# Editing an antibody Fv against tropinone reductase I

Target, tropinone reductase I from Mesangiospermae: MAAVAESFSEKRWSLKGLTALVTGGTKGIGFAIVEELAGLGATVHTCSRTETELNERVEEWKSKGYEVTGSVCDLSVRAQREDLINTVSTIFYGKLNILVSLLL

Starting Fv, numbered sequentially along each chain: VH: QVQLVQSGAEVKKPGASVKVSCKASGYTSSNYSIHWVRQAPGQGLEWMGYIIYYIFLEKYAQNFQDRVTMTRDTSISTAYMELSRLRSDDTAVYYCARGKDSKTLGIAHYWGQGTTVTVSS VL: DIVMSQSPSSLSASVGDRVTITCKSSQSLYDLLTGKERLAWYQQKPGKSPKLLIYWASTLESGVPDRFSGSGSGTDFTLTISSLQPEDFATYYCQQILRGSTFGQGTKLEIK

The predicted pose of the binder on its target:
């Protein structure tokens, strides 16, 4: 009998009603994390330096029914980090439950 | 300098819909919020909702959730608010208002001139 | 929804007077993410659109005279006009911008 390992995804718990910021969510580990959190029902905001790539990813996620938004942000620039947090606070009504800060 | 110009006055019957436009002119460099706020005769300001422009996110006040739709057309720098199933108590001046940038999302720096909507039999 | 209560509802004052208008919210407006008090003040004259005066509770908008000031934190906020001018007779609104938005009922400031 083959054991099927369940992911942390939908079958074990739900993140519905929780908010998340995932920095660098358009590639690699960041992308996988956005997919998992949104797939569990979280509302996710992400960022990337590359506007074209960001828009393509967000459109893909929205087409799957995920609640994901994104903004352009170069995390090495303080003013852009401040803009990101102001955006996140505004869209999440001042509440952030999950923060994943990835240096990509 | 940002200026907001709204569409002209409307007279509607109960049960109809109205769509108000808000055209921005001037510089636009980053993300910002666009609010819709109404004011019935002799009354205070009532927030209806906002759209966060380049994020494509809309948030509506609960008492308008079922009747309001806020949209935009970036090619002509215009935002729209459509209110359906109009009632006589929807008679008001409808304002669009705009934030300045990402640092001040939620704040209404610039206001349109207002659009009077009258709902009567 | 966050309820915003302004007081007084109306106020009579003379040119040169110091005026204080208060605004109370049903919940704290302090934003832990940004460290800002998410409250703004607007002025509206009859037949005109509102005009932003103060944001983040105490930051004066560009072009607004420095006789206007804002203070407060948490649930209690104050707009102060230090020496009234003839052009300051108007209705004033506070606005919370933490959870969507809500306006206070307004305070009408009239000439005595």
């Amino acid at each position: 009998m083959a054991a099927v390992a369940e992911s942390f995804s939908e079958k074990r718990w739900s993140l519905k009603g929780l908010t998340a910021l995932v920095t660098g969510g358009t590639k690699g580990i960041g992308f996988a994390i956005v997919e998992e959190l949104a797939g569990l029902g979280a509302t996710v905001h992400t960022c990337s330096r590359t506007e074209t790539e960001l828009n393509e990813r967000v459109e893909e996620w929205k087409s799957k029914g995920y609640e994901v938004t994104g903004s352009v942000c170069d995390l090495s620039v303080r003013a852009q980090r401040e803009d990101l947090i102001n955006t996140v606070s505004t869209i999440f009504y001042g509440k952030l439950n999950i923060l994943v800060s990835l240096l990509l | 300098q940002v200026q907001l110009v709204q569409s002209g006055a409307e007279v509607k019957k109960p049960g109809a819909s109205v769509k108000v436009s808000c055209k921005a002119s001037g510089y636009t460099s980053s993300n910002y919020s666009i609010h819709w706020v109404r004011q019935a005769p002799g009354q205070g300001l009532e927030w209806m909702g906002y759209i966060i422009y380049y994020i494509f996110l809309e948030k509506y006040a609960q008492n308008f959730q079922d009747r309001v739709t806020m949209t935009r057309d970036t090619s002509i720098s215009t935002a729209y608010m459509e209110l359906s199933r109009l009632r006589s108590d929807d008679t008001a001046v409808y304002y669009c208002a705009r934030g300045k940038d990402s640092k001040t999302l939620g704040i209404a720096h610039y206001w349109g001139q207002g659009t009077t909507v009258t709902v009567s039999s | 929804d966050i309820v915003m209560s302004q007081s007084p509802s109306s106020l009579s004052a003379s040119v040169g007077d110091r005026v204080t208008i208060t605004c109370k919210s049903s919940q704290s407006l302090y934003d832990l993410l940004t460290g800002k008090e998410r409250l703004a003040w607007y002025q509206q004259k009859p037949g005109k659109s509102p005009k932003l005066l103060i944001y983040w509770a105490s930051t004066l908008e560009s072009g607004v005279p420095d006789r206007f000031s804002g203070s407060g934190s948490g649930t209690d906020f104050t707009l102060t006009i230090s020496s009234l001018q003839p052009e300051d007779f108007a209705t004033y609104y506070c606005q919370q911008i933490l959870r969507g938005s809500t306006f206070g009922q307004g305070t009408k400031l009239e000439i005595k």

All structures here were modeled, and every binding effect is a prediction rather than a measurement.

## Step 1: Light-chain L33H and L98N

Light-chain L33, in CDR-L1, rested against target S89, G94 and L96, while light-chain L98, in CDR-L3, grazed target Y93 and G94. In predicted binding, the L33H/L98N variant was severely impaired relative to the starting design and was dropped. It could not be placed reliably on the target. Making both leucines polar may have undermined packing against the target loop.

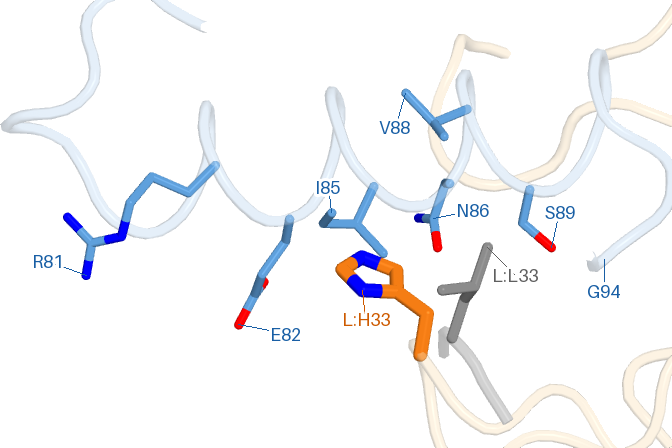
Light-chain L33H, overlaid on the earlier pose, with the old side chain gray, the new one orange, and target residues including I85, S89 and G94 blue. Each close-up shows one of several predicted models, with close polar atoms joined by dashes; the text goes by what most predictions agree on, which may be fewer bonds.

## Step 2: Heavy-chain L105V

Heavy-chain L105, in CDR-H3, lay against T87 and T90 on a target helix. Against the target, L105V was predicted to perform worse than the starting design and was discarded. Valine kept only the T90 contact, although heavy-chain Y54 gained contacts with target S71 and T87. The shorter side chain probably covered the helix less well.

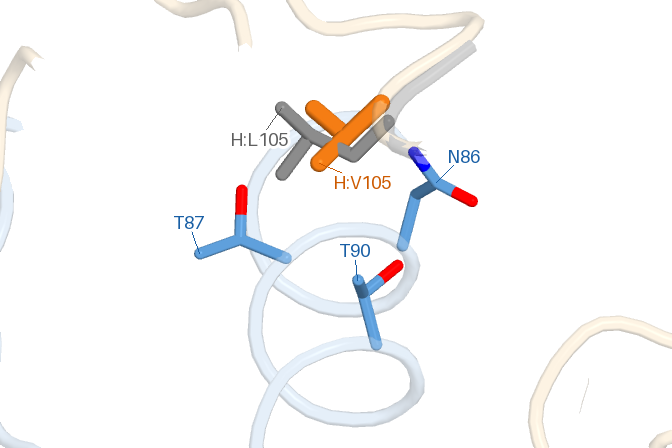
Heavy-chain L105V beside target N86, T87 and T90.

## Step 3: Heavy-chain Y50Q and L105K, light-chain T34S

Heavy-chain Y50, in CDR-H2, hydrogen-bonded to the target T90 backbone, and heavy-chain L105 covered target T87 and T90. Light-chain T34, in CDR-L1, met target I85 and N86. On this prediction, the edits would make binding much weaker, so none was kept. No dependable pose emerged. A charge at position 105 may have been costly, but that effect was not isolated.

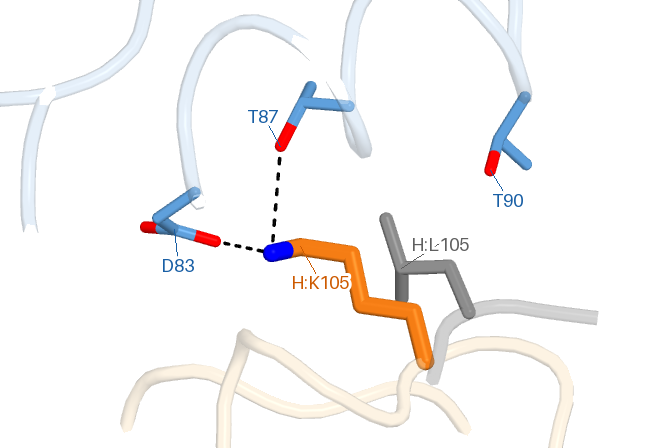
Heavy-chain L105K beside target D83, T87 and T90.

## Step 4: Heavy-chain I55V

Heavy-chain I55, in CDR-H2, lightly brushed target H45, K62, T69, G70 and T87. When evaluated, I55V was expected to bind about as strongly as the starting design, which was retained. Valine settled against target H45. Heavy-chain Y54 engaged target T87 as heavy-chain L105 released it, so gains and losses may have balanced.

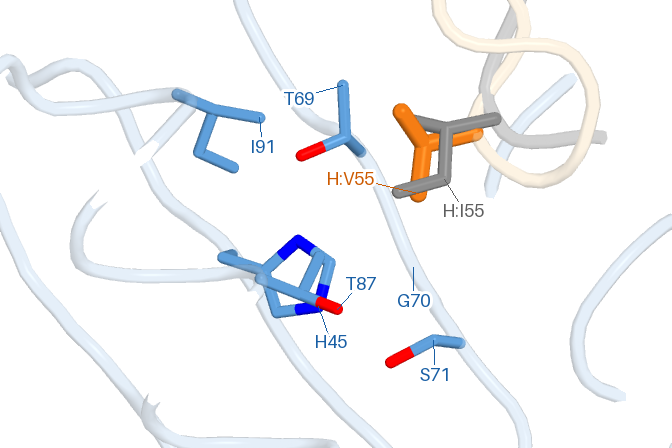
Heavy-chain I55V among target H45, T69, S71 and T87.

## Step 5: Light-chain L33F, R38N and G100D

Light-chain L33 contacted target S89, G94 and L96, and its CDR-L1 neighbor R38 hydrogen-bonded to target T90. Light-chain G100, in CDR-L3, skimmed target Y93. Together, these edits strongly disfavored modeled binding and were dropped. The binder's position was uncertain. Phenylalanine may have been too bulky or asparagine too short, and the new aspartate could also have contributed.

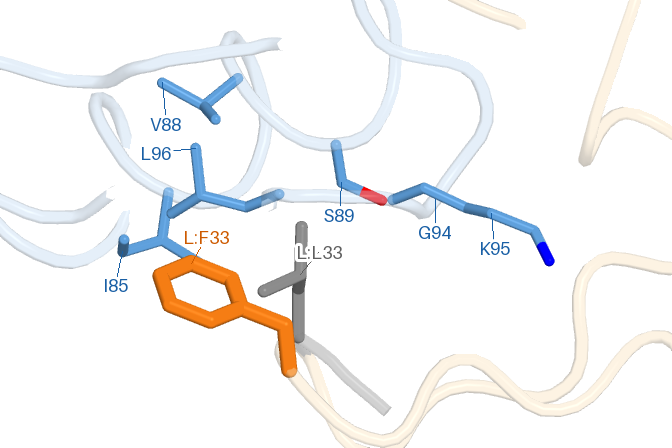
Light-chain L33F, overlaid on the earlier pose, near target V88, S89, G94 and L96.

## Step 6: Light-chain L33I

The light-chain leucine lying against target S89, G94 and L96 was changed alone. Binding-wise, the L33I variant was predicted to be improved, and it became the best design so far.

Isoleucine kept those contacts, added target V88 and K95, and formed a backbone-to-backbone hydrogen bond with target G94. Branching nearer the backbone probably suited this junction of helix and loop. Elsewhere, heavy-chain N31 and Y54 gained hydrogen bonds to target D83 and T87, respectively. Heavy-chain L105 lost its packing on target T87, as did light-chain T34 on target I85 and N86.

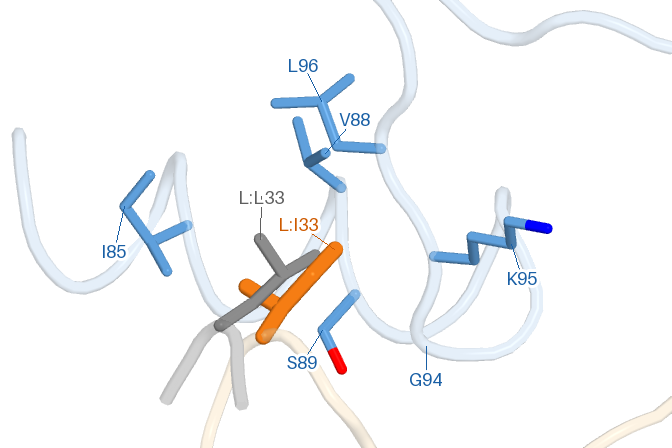
Light-chain L33I among target V88, S89, G94, K95 and L96.

## Step 7: Heavy-chain S102T, light-chain T34I and G100L

Heavy-chain S102, in CDR-H3, touched and hydrogen-bonded to target D83. Light-chain T34 only grazed target N86 and S89, and light-chain G100 target Y93. Against the target, the variant was computed to perform better than the best design so far, and all three edits were carried forward.

Threonine kept target D83 and added a hydrogen bond to target N86. Leucine packed against target Y93, while isoleucine remained peripheral. The heavy-chain F56 backbone gained a bond to target K62, but heavy-chain N31 lost its bond to target D83 and heavy-chain K59 released target Y93. The new bonds and aromatic-ring coverage plausibly helped, though no single edit could be credited.

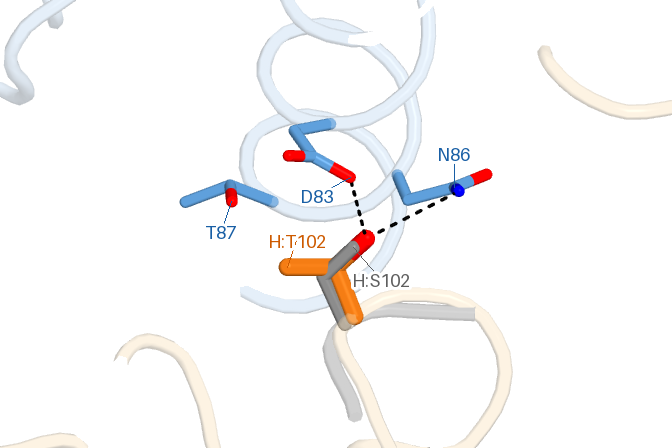
Heavy-chain S102T beside target D83, N86 and T87.

## Step 8: Light-chain L32T

Light-chain L32, in CDR-L1, shared a backbone hydrogen bond with target G94. On this prediction, L32T would leave binding essentially no different, so leucine stayed. Threonine preserved the bond and added another to the same target backbone, perhaps merely replacing a bond to water.

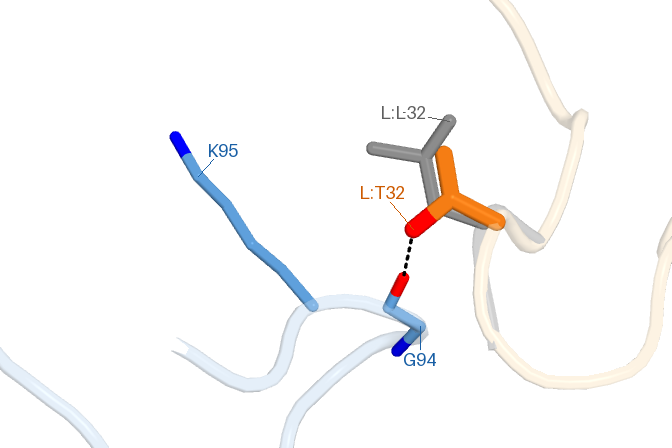
Light-chain L32T beside target G94 and K95.

## Step 9: Heavy-chain Y54L

Heavy-chain Y54, in CDR-H2, both packed against and hydrogen-bonded to target T87. When evaluated, Y54L was expected to bind more weakly than the best design so far and was dropped. Leucine only skimmed target G70, while heavy-chain I55 gained target H45. Tyrosine's reach and hydroxyl were probably needed to engage the helix.

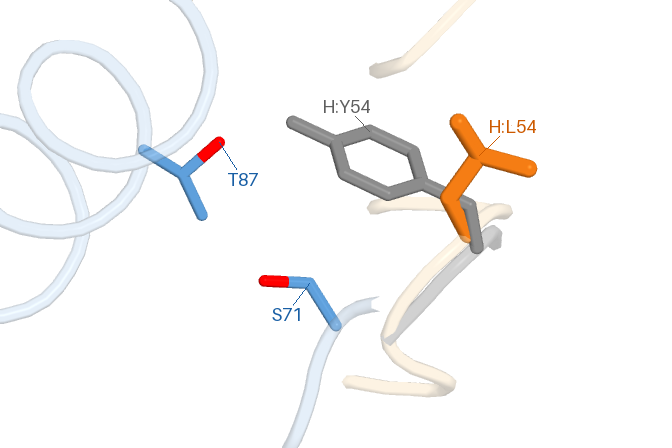
Heavy-chain Y54L near target S71 and T87.

## Step 10: Heavy-chain L57P, light-chain I33V and L100I

Heavy-chain L57, in CDR-H2, rested on target I91. Light-chain I33 spanned target V88, S89 and G94 through L96, and light-chain L100 met target Y93. These edits within the binding region heavily disfavored predicted binding and were discarded. No trustworthy pose resulted. Proline may have distorted CDR-H2, and the light-chain edits may have loosened the packing.

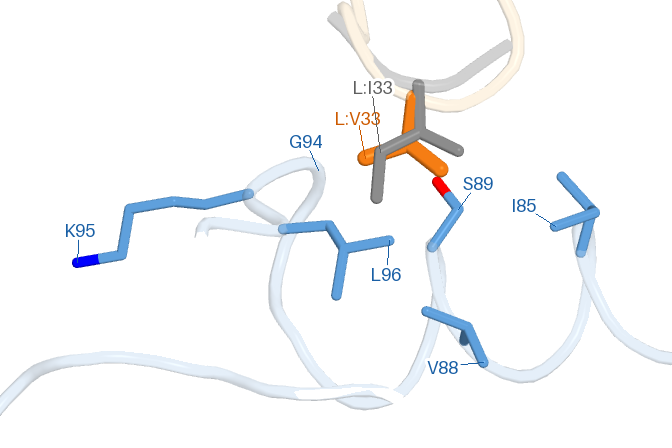
Light-chain I33V near target V88, S89, G94 and L96.

## Step 11: Heavy-chain K103T

Heavy-chain K103, in CDR-H3, by now made only glancing contact with target N86. In modeled binding, the K103T variant was roughly unchanged, and it was not adopted. Threonine made the same faint contact, suggesting that neither side chain contributed much.

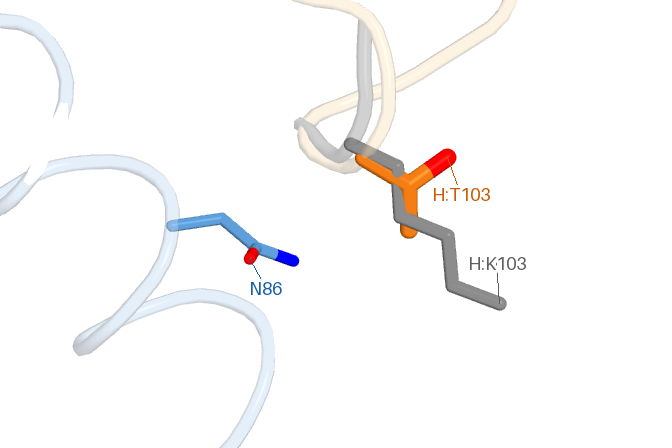
Heavy-chain K103T beside target N86.

## Step 12: Heavy-chain I107T, light-chain R38K

Heavy-chain I107, in CDR-H3, had no consistent target contact, while light-chain R38 hydrogen-bonded to target S89 and T90. Against the target, this variant was predicted to outperform the best design so far, and both edits were kept. Threonine also lacked a lasting contact, and lysine retained only the S89 bond. The contacts did not explain the gain, and neither edit was tested alone.

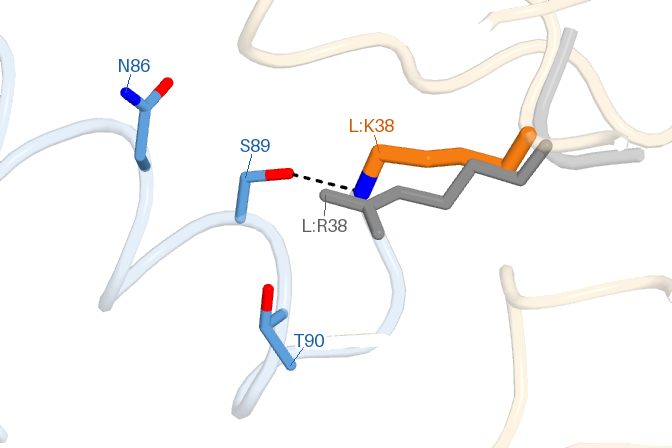
Light-chain R38K beside target N86, S89 and T90.

## Step 13: Heavy-chain I55N

Heavy-chain I55 now nestled against target S71, T87 and I91, between strand and helix. On this prediction, I55N would make binding weaker, so isoleucine stayed. Asparagine made only faint contacts, heavy-chain Y54 lost target T87, and heavy-chain F56 lost its bond to target K62. Since valine had been tolerated earlier, a nonpolar side chain here probably helped seat CDR-H2.

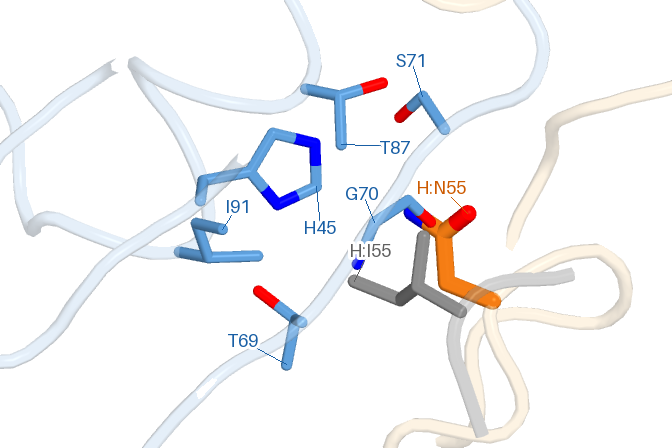
Heavy-chain I55N among target H45, S71, T87 and I91.

## Step 14: Heavy-chain Y54M, light-chain D31E

Heavy-chain Y54 held target T87, while light-chain D31, in CDR-L1, hydrogen-bonded to target S89 and touched target G94. When evaluated, the variant was expected to bind far more weakly than the best design so far and was dropped.

Methionine merely brushed target G70. Glutamate kept aspartate's contacts, but light-chain L32 lost its backbone bond to target G94. Heavy-chain Y50 lost packing on target T90, and heavy-chain I55 traded target T87 for H45. Removing tyrosine probably hurt, as in step 9, and the longer glutamate may have displaced CDR-L1.

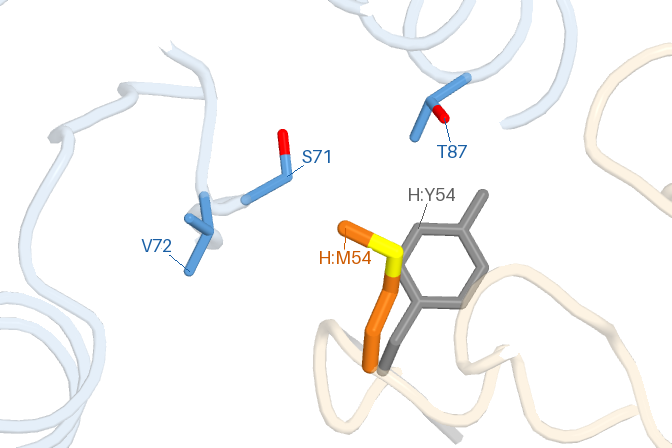
Heavy-chain Y54M near target S71, V72 and T87.

## Step 15: Heavy-chain F56E, light-chain I34N and L98W

Heavy-chain F56, in CDR-H2, bonded through its backbone to target K62. Light-chain I34 grazed target I85, N86 and S89, and light-chain L98 lay against target Y93. Together, the edits strongly disfavored computed binding and were not kept.

Glutamate lost the K62 bond despite its complementary charge, asparagine stayed peripheral, and tryptophan covered target Y93 and G94. Heavy-chain I55 and L57 gained strand contacts, while packing was lost at target T87, T90 and, from light-chain D31, G94. The interface apparently shifted, with no single edit clearly responsible.

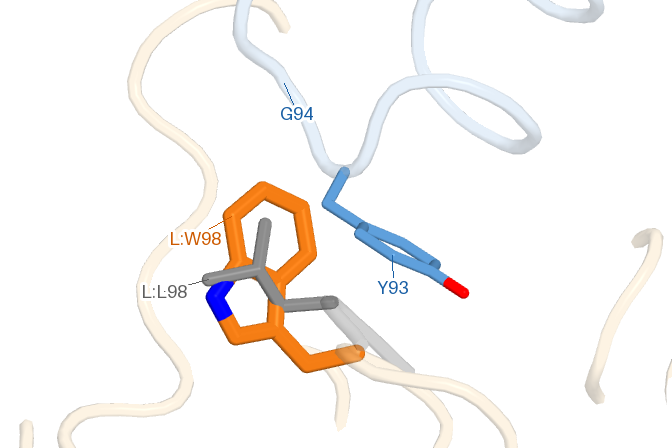
Light-chain L98W beside target Y93 and G94.

## Step 16: Light-chain I34L and K38Y

Light-chain I34 skimmed target I85, N86 and S89, and light-chain K38 hydrogen-bonded to target S89. Binding-wise, the I34L/K38Y variant was predicted to be impaired and was dropped. Leucine packed against target S89 and tyrosine preserved the hydrogen bond, so the contacts left the decline unexplained.

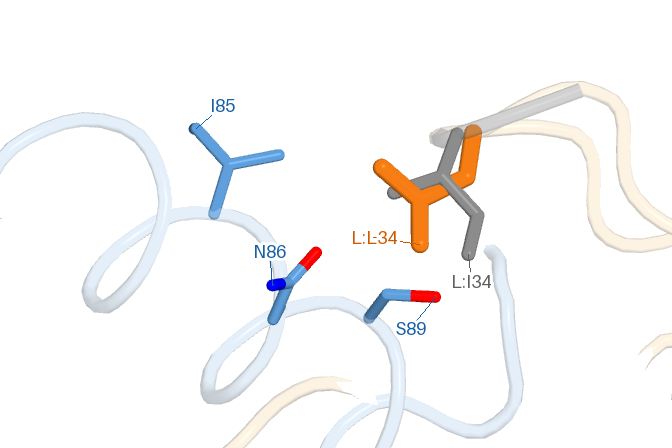
Light-chain I34L beside target I85, N86 and S89.

## The final design and what the predictions favor

The overall best design came from step 12, with a confidently modeled interface and far better predicted binding than the start. It carried heavy-chain S102T and I107T and light-chain L33I, T34I, R38K and G100L.

Final sequence: VH: QVQLVQSGAEVKKPGASVKVSCKASGYTSSNYSIHWVRQAPGQGLEWMGYIIYYIFLEKYAQNFQDRVTMTRDTSISTAYMELSRLRSDDTAVYYCARGKDTKTLGTAHYWGQGTTVTVSS VL: DIVMSQSPSSLSASVGDRVTITCKSSQSLYDLIIGKEKLAWYQQKPGKSPKLLIYWASTLESGVPDRFSGSGSGTDFTLTISSLQPEDFATYYCQQILRLSTFGQGTKLEIK

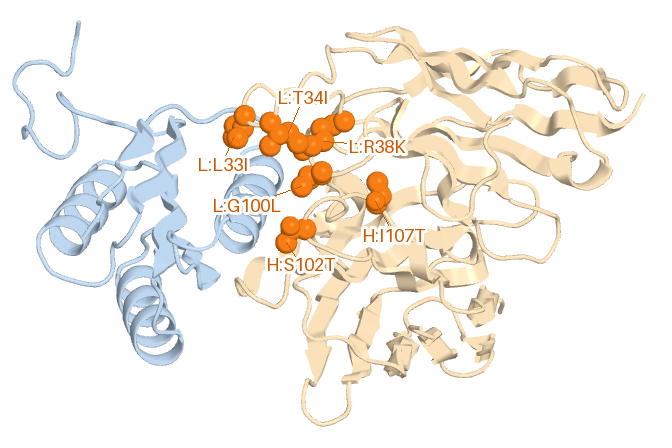
The final complex, with the target pale blue, the binder pale orange, and side chains that differ from the start as orange spheres.

The predictions favored a binder gripping both the target helix from D83 to I91 and the loop after it. On the light chain, that meant isoleucine at 33, the only edit to help in isolation, with D31 and K38 bonding to target S89. The backbones of light-chain 32 and 33 held target G94, and light-chain L98, R99 and L100 packed around target Y93.

On the heavy chain, they favored tyrosine at 54 for target T87, a branched nonpolar residue at 55, and leucine at 105 beside target T90. Heavy-chain Y50 and L57 added helix packing, and heavy-chain T102 supplied hydrogen bonds to target D83 and N86. Light-chain 32 and heavy-chain 103 tolerated threonine.

The predictions argued against an aliphatic replacement for heavy-chain Y54, a polar residue at heavy-chain 55 and a shorter one at heavy-chain 105. Rings at light-chain 33 and proline at heavy-chain 57 also warranted caution, though they were tested only alongside other edits.